# Reading a nanobody interface on triosephosphate isomerase

The target is triosephosphate isomerase from an Acidobacteriota bacterium.

Target sequence: MPGRYAIANWKMNLPPEGIDAYLQRLRAPDGARVVIAPPFPYVKELVRRATVAGQNCADRPSGPLTGEVSASMLRDCGATFVIIGHSERRSSFCEDDAMIARKLAVAIDSGLTPILCVGEAQNVRDSGGAATFVANQIKLSAVPPLDRAAEVVIAYEPVWAIGTGRNATGAMVAEMVTEIREALTRFWPARHAKNTPILYGGSVTPDNLADLCENGDVDGYLVGGASLDPLKFSMICEGVANLGQS

Starting nanobody, numbered sequentially along the chain: EVQLLESGGGEVQPGGSLRLSCAASGFTLDDYFLSWYRQAPGKQREWVSTIIPEGFTSYAESVKGRFTISRDNAKNTLYLQMSSLRAEDTAVYYCATRRVRPFGGTSDSKKYWGQGTLVTVKP

Backbone model:
């Protein structure tokens, strides 16, 4: 059975009341695996108190890349996960599938669990091409180190639902979970096909959580803005713990 | 021993109001996520609303603006105030609790359920 994740992607923010107050107010049931992705300067501080993801890593193990952070540096600081190919990086930092594949490879080789983000823009969805587009992202991420990876996490980010006032319904998300699972079966090593956690990484709030939990067929959430509020994130963690309920 | 007892169900006309109660014994509400769920005949149990220790509340879209969750720590009781009731609100309503601990602690986060109270909104 895939792991059940609540991943707080703080992006380029900190909790308004500070990290200490945030952690004191956060409530997470045992059935929710919590991962926090702070900005790089706060990784080492946070690893003493939580499971931590880096928000990115470089596409090479080392080198003359002023300002970049390698996967091995994140591991050395105590991070155990890394977000790769987030929609904001694809759009604002020109990450293409080839770069993302290189990042995935170095992350696995450094002993990190990647959180690979995939998803389609509005025009792709409107043309009926969402499944094909996302399947191609998964195909192009099929790197040899996947044979050695204990776990990889997929986050489905329907870019069209971010900031548009349109929310993905649980039914739409479940349809894409099926398509992603089929793509993993076709293009990735067989051991990843059934057991790779597939998260919803679009807009998640306490208000839409019930539909996503009941109907989305997801293994958890990659949460942006709502993750900065410890009470809202606590509600999302409760929703994740309920996913395993039968 | 944690025990939960729902009450306040009954028949009501469309547009009417009811207040459900969930009396808790064997624990104090302070450290618990407190939720209402409902199950219509032939359907899966669905989440309705949650209140957490610091008073933050959340609601399913289908009930938002019509239902209000609250608690009274002195009476050790969880409430659901329902208004503008519709036929589709007909269900058995359950309260549920989960003990939660500050982040980083181990816990027996088992969920506890009441026995339910029937709400019938006439067609």
């Amino acid at each position: 059975m895939p792991g059940r994740y609540a991943i707080a992607n703080w992006k380029m923010n900190l909790p308004p009341e500070g990290i200490d107050a945030y952690l004191q107010r956060l409530r997470a049931p045992d059935g929710a695996r919590v991962v926090i992705a702070p900005p790089f300067p706060y990784v080492k501080e946070l690893v003493r108190r939580a499971t931590v993801a880096g928000q990115n890593c470089a596409d090479r193990p080392s080198g003359p890349l002023t300002g970049e952070v390698s996967a091995s540096m994140l591991r050395d600081c105590g991070a155990t996960f890394v977000i790769i190919g987030h929609s904001e990086r694809r759009s604002s930092f020109c990450e293409d599938d080839a770069m993302i594949a290189r990042k995935l490879a170095v992350a696995i080789d450094s002993g990190l669990t990647p959180i690979l983000c995939v998803g389609e823009a509005q025009n792709v969805r409107d043309s009926g091409g969402a499944a094909t587009f996302v399947a191609n992202q998964i195909k192009l991420s099929a790197v040899p180190p996947l044979d050695r990876a204990a776990e990889v996490v997929i986050a489905y980010e329907p870019v069209w639902a971010i900031g548009t006032g349109r929310n993905a319904t649980g039914a739409m998300v479940a349809e894409m979970v099926t398509e992603i699972r089929e793509a993993l079966t076709r293009f990735w090593p067989a051991r990843h096909a059934k057991n790779t956690p597939i998260l919803y990484g679009g807009s998640v709030t306490p208000d839409n959580l019930a539909d996503l939990c009941e109907n989305g067929d997801v293994d958890g959430y990659l949460v942006g803005g709502a993750s900065l509020d410890p009470l809202k994130f606590s509600m999302i963690c409760e929703g994740v713990a309920n996913l395993g309920q039968s | 021993e944690v025990q939960l007892l729902e009450s306040g169900g009954g028949e009501v006309q469309p547009g009417g109001s009811l207040r459900l109660s969930c009396a808790a014994s064997g624990f104090t509400l302070d450290d618990y996520f407190l939720s209402w769920y409902r199950q219509a005949p032939g359907k899966q149990r669905e989440w309705v609303s949650t209140i957490i220790p610091e008073g933050f509340t959340s609601y399913a879209e289908s009930v938002k603006g019509r239902f209000t969750i609250s608690r009274d720590n002195a009476k050790n009781t969880l409430y659901l105030q329902m208004s503008s009731l519709r036929a589709e609100d007909t269900a058995v309503y359950y309260c549920a609790t989960r003990r939660v601990r500050p982040f980083g602690g181990t816990s027996d986060s088992k969920k506890y359920w009441g026995q339910g109270t029937l709400v019938t909104v006439k067609p």

Every structure and binding outcome here is a computed prediction, not a measurement.

## CDR2 and the target's helices

What does S58R do in the first round? The predicted effect is strongly negative. Ser58, in the binder's CDR2, hydrogen-bonds to the backbone of target Pro206 and rests against Met235. With arginine, the nanobody cannot be placed reliably, perhaps because a long, charged side chain does not fit where serine sits. The starting design remains the current lead.

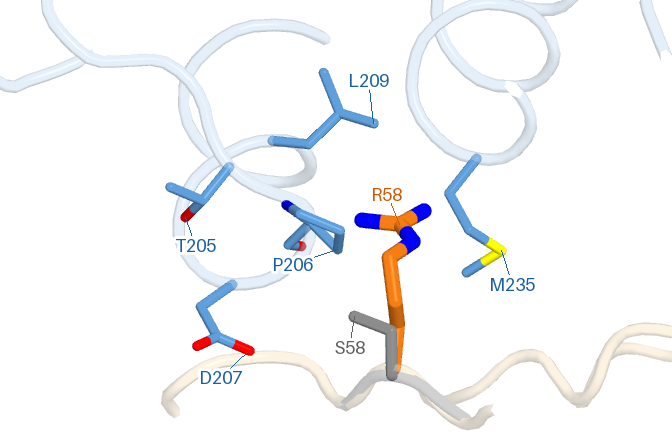
S58R overlaid on the earlier pose near target Pro206, Asp207 and Met235, with the old side chain gray, the new one orange and target residues blue. Each close-up shows one of several predicted models, with close polar atoms joined by dashes; only those that persist from model to model count as bonds in the text.

How does F56W fare nearby? It is predicted to bind worse. Binder Phe56 lies against target Pro206, Leu231, Lys232 and Met235, which offer a largely nonpolar surface. The variant has no dependable pose, so it is only an inference that tryptophan's double ring is too bulky here.

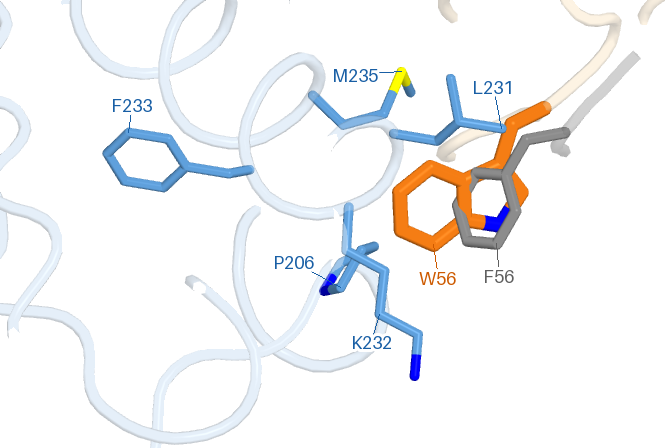
F56W beside target Pro206, Leu231, Lys232 and Met235.

## CDR3 and its neighboring loops

What happens with F56A/F103I/D108N? The variant comes out far behind in the prediction. Besides the ring at 56, it gives up Phe103 in CDR3, which nestles among target Leu23, Leu26, Val34 and Ala50. Binder Asp108 only grazes target Asp30. Losing two aromatic anchors is a plausible cause, but the new pose is uncertain and the three effects cannot be separated.

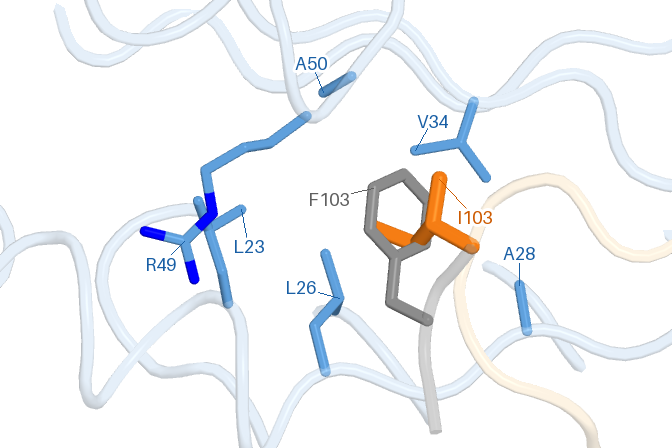
F103I among target Leu23, Leu26, Val34 and Ala50.

How does V100A compare? It is expected to enhance affinity and becomes the current lead. Binder Val100 hardly meets target Arg27, whereas alanine settles against it, and binder Ser109 gains a hydrogen bond to target Asp30. The smaller side chain may let CDR3 sit closer to this target loop.

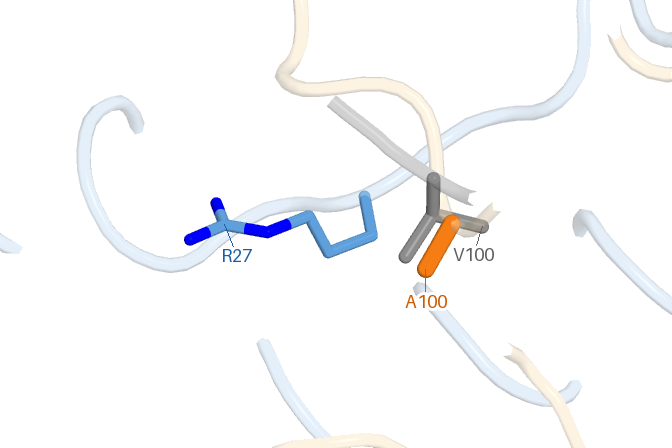
V100A next to target Arg27.

What comes of adding F56Y/R101S/S107T? The predicted effect is positive, and all three mutations carry forward. Binder Tyr56 keeps the ring's contacts with target Leu231, Lys232 and Met235 and also reaches Pro206, while framework Tyr37 gains a hydrogen bond to target Asn242. Binder positions 101 and 107 stay at the fringe of the interface. Tyrosine seems to suit its patch, although this round alone cannot assign credit.

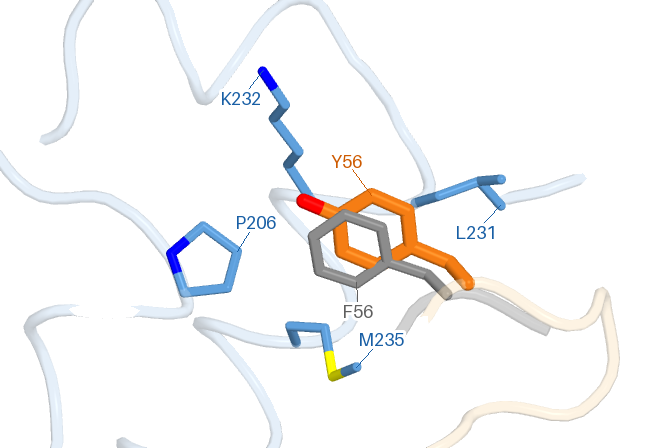
F56Y with target Pro206, Leu231, Lys232 and Met235.

Where does I52A/R98Y/A100T land? It is a much poorer predicted binder, with no trustworthy pose. In the current lead, Ile52 covers target Leu231 and Met235, and Ala100 touches target Arg27. Binder Arg98 forms a salt bridge with target Glu238 and a hydrogen bond with Asn242. Tyrosine cannot supply that charge, and alanine at 52 offers less nonpolar surface, so several losses may add up.

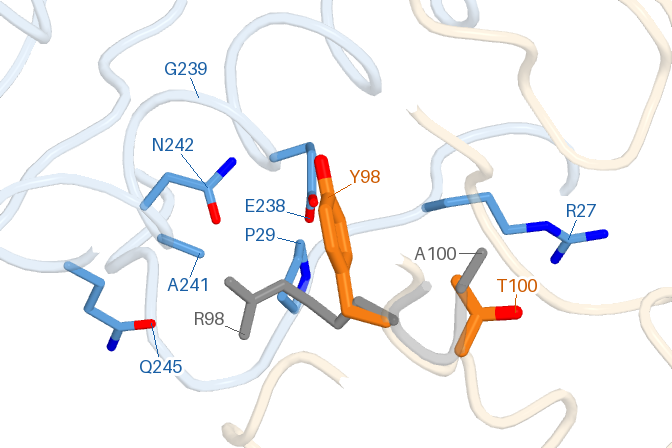
R98Y and A100T overlaid on the earlier pose, near target Arg27, Pro29, Glu238 and Asn242.

And F33T/Y56W/T107F? This variant is predicted to bind far worse, and its placement is unresolved. Phe33 in CDR1 normally spans target Arg27, Pro29, Ser234 and Glu238, a reach threonine is unlikely to match. Tryptophan at 56 is already unfavorable alone, and the replaced Thr107 only brushes target Asp30. Any of the three mutations could contribute.

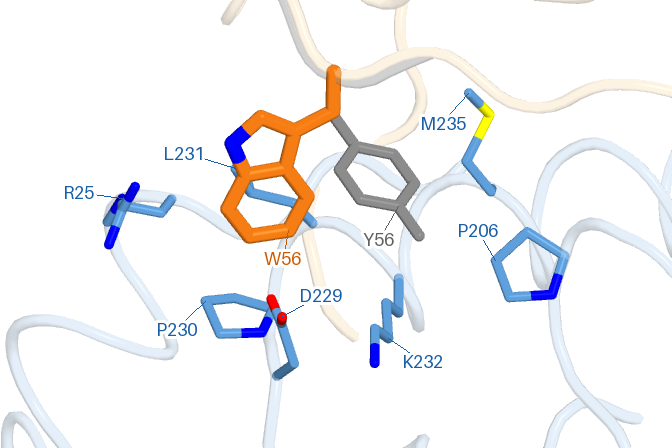
Y56W overlaid on the earlier pose, near target Pro206, Leu231, Lys232 and Met235.

## Along the target loop from Leu26 to Asp30

What does S101R do by itself? It comes out behind in the prediction. Both serine and arginine merely skim target Leu26, Arg27 and Ala28, so direct contacts explain little. Nearby, binder Ser109 loses its hydrogen bond to target Asp30, while the backbone of binder Thr107 gains one. Serine is preferred in this setting and stays.

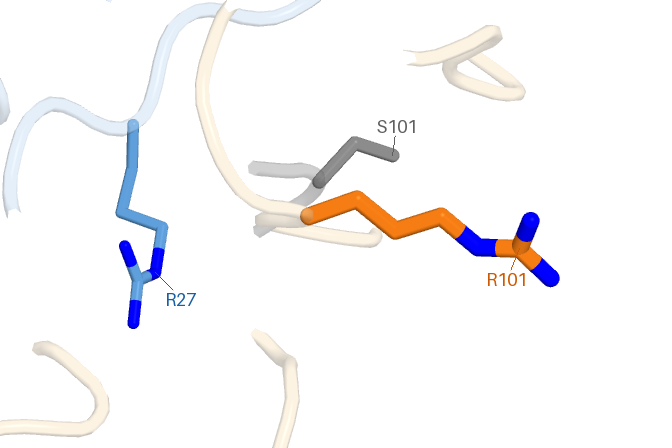
S101R beside target Arg27.

Does T107H shift the balance? Predicted binding is essentially unchanged. Where threonine has only a glancing contact with target Asp30, histidine hydrogen-bonds to the backbone of Ala28 and leans on Pro29. Binder Arg98 also reaches target Ala241, but binder Tyr37 loses its bond to target Asn242. The gains and the loss may cancel, and the current lead keeps Thr107.

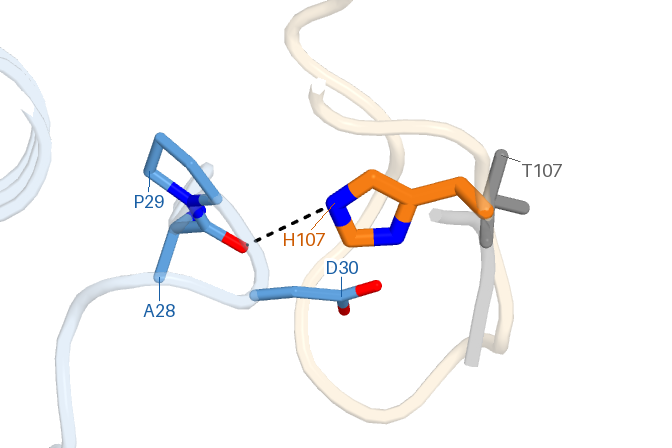
T107H with target Ala28, Pro29 and Asp30.

What is the effect of F103S? It is expected to reduce affinity. Serine preserves the backbone hydrogen bond to target Leu26 but gives up the packing against Leu23, Leu26, Val34 and Ala50. Among other shifts, binder Glu54 moves its salt bridge from target Arg25 to Arg27, and binder Ser109 releases target Asp30. A small polar group probably leaves the hydrophobic pocket unfilled.

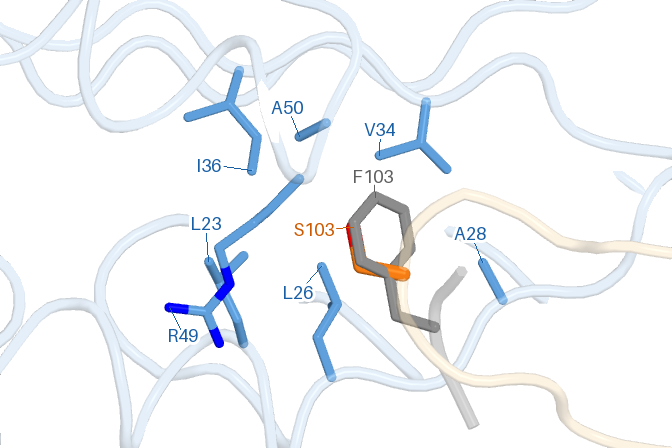
F103S among target Leu23, Leu26, Val34 and Ala50.

How does P53I/S101R/T107G turn out? It is a better predicted binder and takes over as the current lead. Binder Pro53 has no consistent contact, but isoleucine reaches target Arg27 and Leu231. Binder Arg101 now hydrogen-bonds to the backbone of target Ala28 and lies against Asp30, while Gly107 remains peripheral. Binder Ser109 gains a bond to the backbone of target Asp30, and binder Lys111 forms a salt bridge with target Glu238. Binder Tyr37 and Ser58 lose their respective contacts with target Asn242 and Met235.

Since S101R alone is unfavorable, context matters. Glycine may give CDR3 the flexibility to seat the arginine, or Ile53 may outweigh its cost.

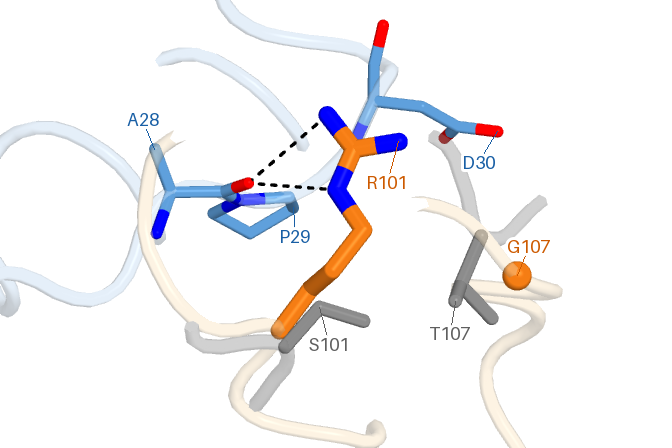
S101R and T107G alongside target Ala28, Pro29 and Asp30.

## The aromatic positions across the CDRs

What follows from Y56I/A100V/F103V? The predicted effect is sharply negative. Binder Ile56 no longer reaches target Pro206. Binder Val103 still touches target Leu26 and Val34, but loses Leu23, Ala50 and the backbone bond to Leu26. The salt bridge from binder Lys64 to target Asp207 also disappears. Binder Val100 adds contacts with target Ala28 and Pro29, apparently too little to offset exchanging two rings for smaller, branched side chains.

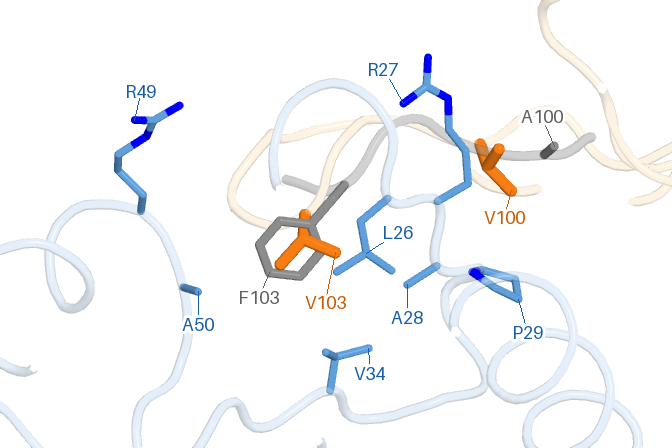
F103V and A100V near target Leu26, Arg27, Ala28, Pro29 and Val34.

What about F103V/G107S/K111R? It comes out far behind the current lead in the prediction. Binder Val103 again reaches only target Leu26 and Val34, and binder Arg101 loses part of its hold on target Ala28 and Asp30. Binder Arg111 retains lysine's bonds to target Glu238 and Asn242, and Ser107 stays marginal. The contacts point toward position 103, though this round does not isolate it.

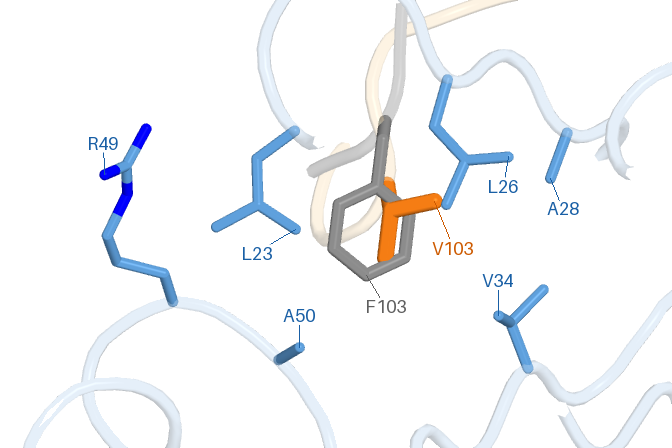
F103V with target Leu23, Leu26, Val34 and Ala50.

How does the nanobody respond to F33Y/A100W/R101T? It is predicted to bind much worse. Binder Tyr33 keeps its packing and adds hydrogen bonds to the backbones of target Arg27 and Ser234, while Trp100 still meets only target Arg27. Binder Thr101 retains just the backbone-to-backbone bond with target Ala28. Elsewhere, alongside some gains, binder Phe103 loses its bond to target Leu26 and binder Lys64 its salt bridge. Tryptophan's bulk may displace CDR3, but the mixed contacts do not fully explain so large a drop.

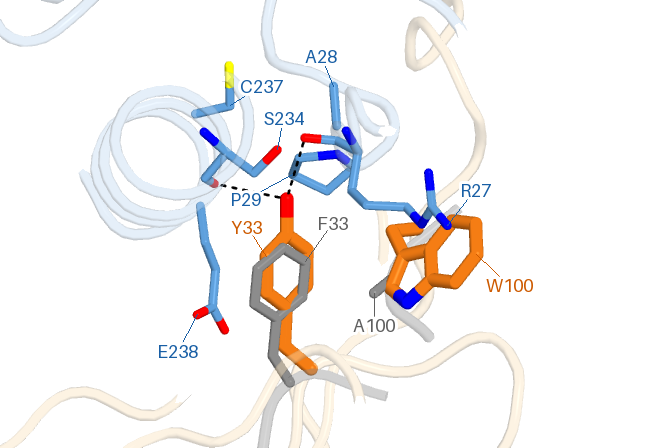
F33Y and A100W near target Arg27, Pro29, Ser234 and Glu238.

What does Y56I do on its own? It is expected to reduce affinity greatly. Binder Tyr56 spans target Pro206, Leu231, Lys232 and Met235, whereas isoleucine touches only Leu231. Binder Lys64 and Lys111 both lose their salt bridges, although Arg101 gains one with target Asp30. Hydrophobicity alone seems insufficient here, and a flat ring may help position the wider interface.

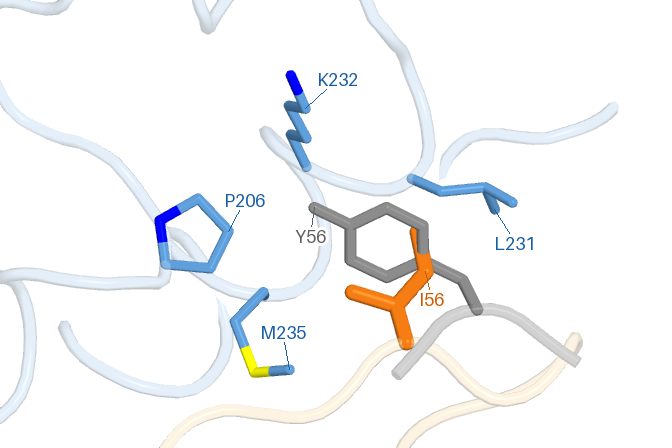
Y56I beside target Pro206, Leu231, Lys232 and Met235.

## What this target wants from a binder

The best design in the series carries P53I/F56Y/V100A/S107G relative to the start, and it is predicted to bind far better than that starting nanobody.

Its sequence: EVQLLESGGGEVQPGGSLRLSCAASGFTLDDYFLSWYRQAPGKQREWVSTIIIEGYTSYAESVKGRFTISRDNAKNTLYLQMSSLRAEDTAVYYCATRRARPFGGTGDSKKYWGQGTLVTVKP

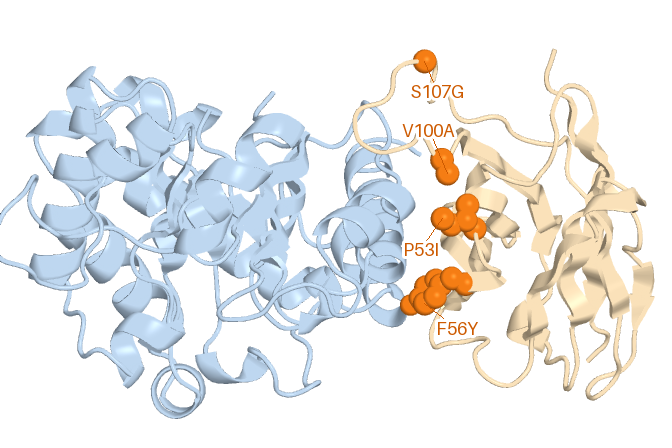
The whole final complex, with the target pale blue, the binder pale orange and side chains that differ from the start as orange spheres.

The predictions favor two aromatic anchors on the binder. Position 56 calls for tyrosine or phenylalanine against target Pro206, Leu231, Lys232 and Met235. Position 103 calls for phenylalanine in the pocket formed by target Leu23, Leu26, Val34 and Ala50. Binder Phe33, Ile52 and Ile53 extend the packing, though none is tested alone.

Around these anchors, the favored design matches charges: binder Arg98 and Lys111 with target Glu238, binder Lys64 with target Asp207, and binder Glu54 with target Arg25. Small residues are preferred at binder positions 58 and 100, serine and alanine respectively. Position 107 accepts several side chains, and the choice at 101 appears to depend on the accompanying mutations.

The predictions argue against arginine at 58, tryptophan or isoleucine at 56, and replacing the ring at 103 with something smaller. Extra hydrogen bonds do not reliably improve predicted binding, so they are best weighed against the packing and salt bridges that change with them.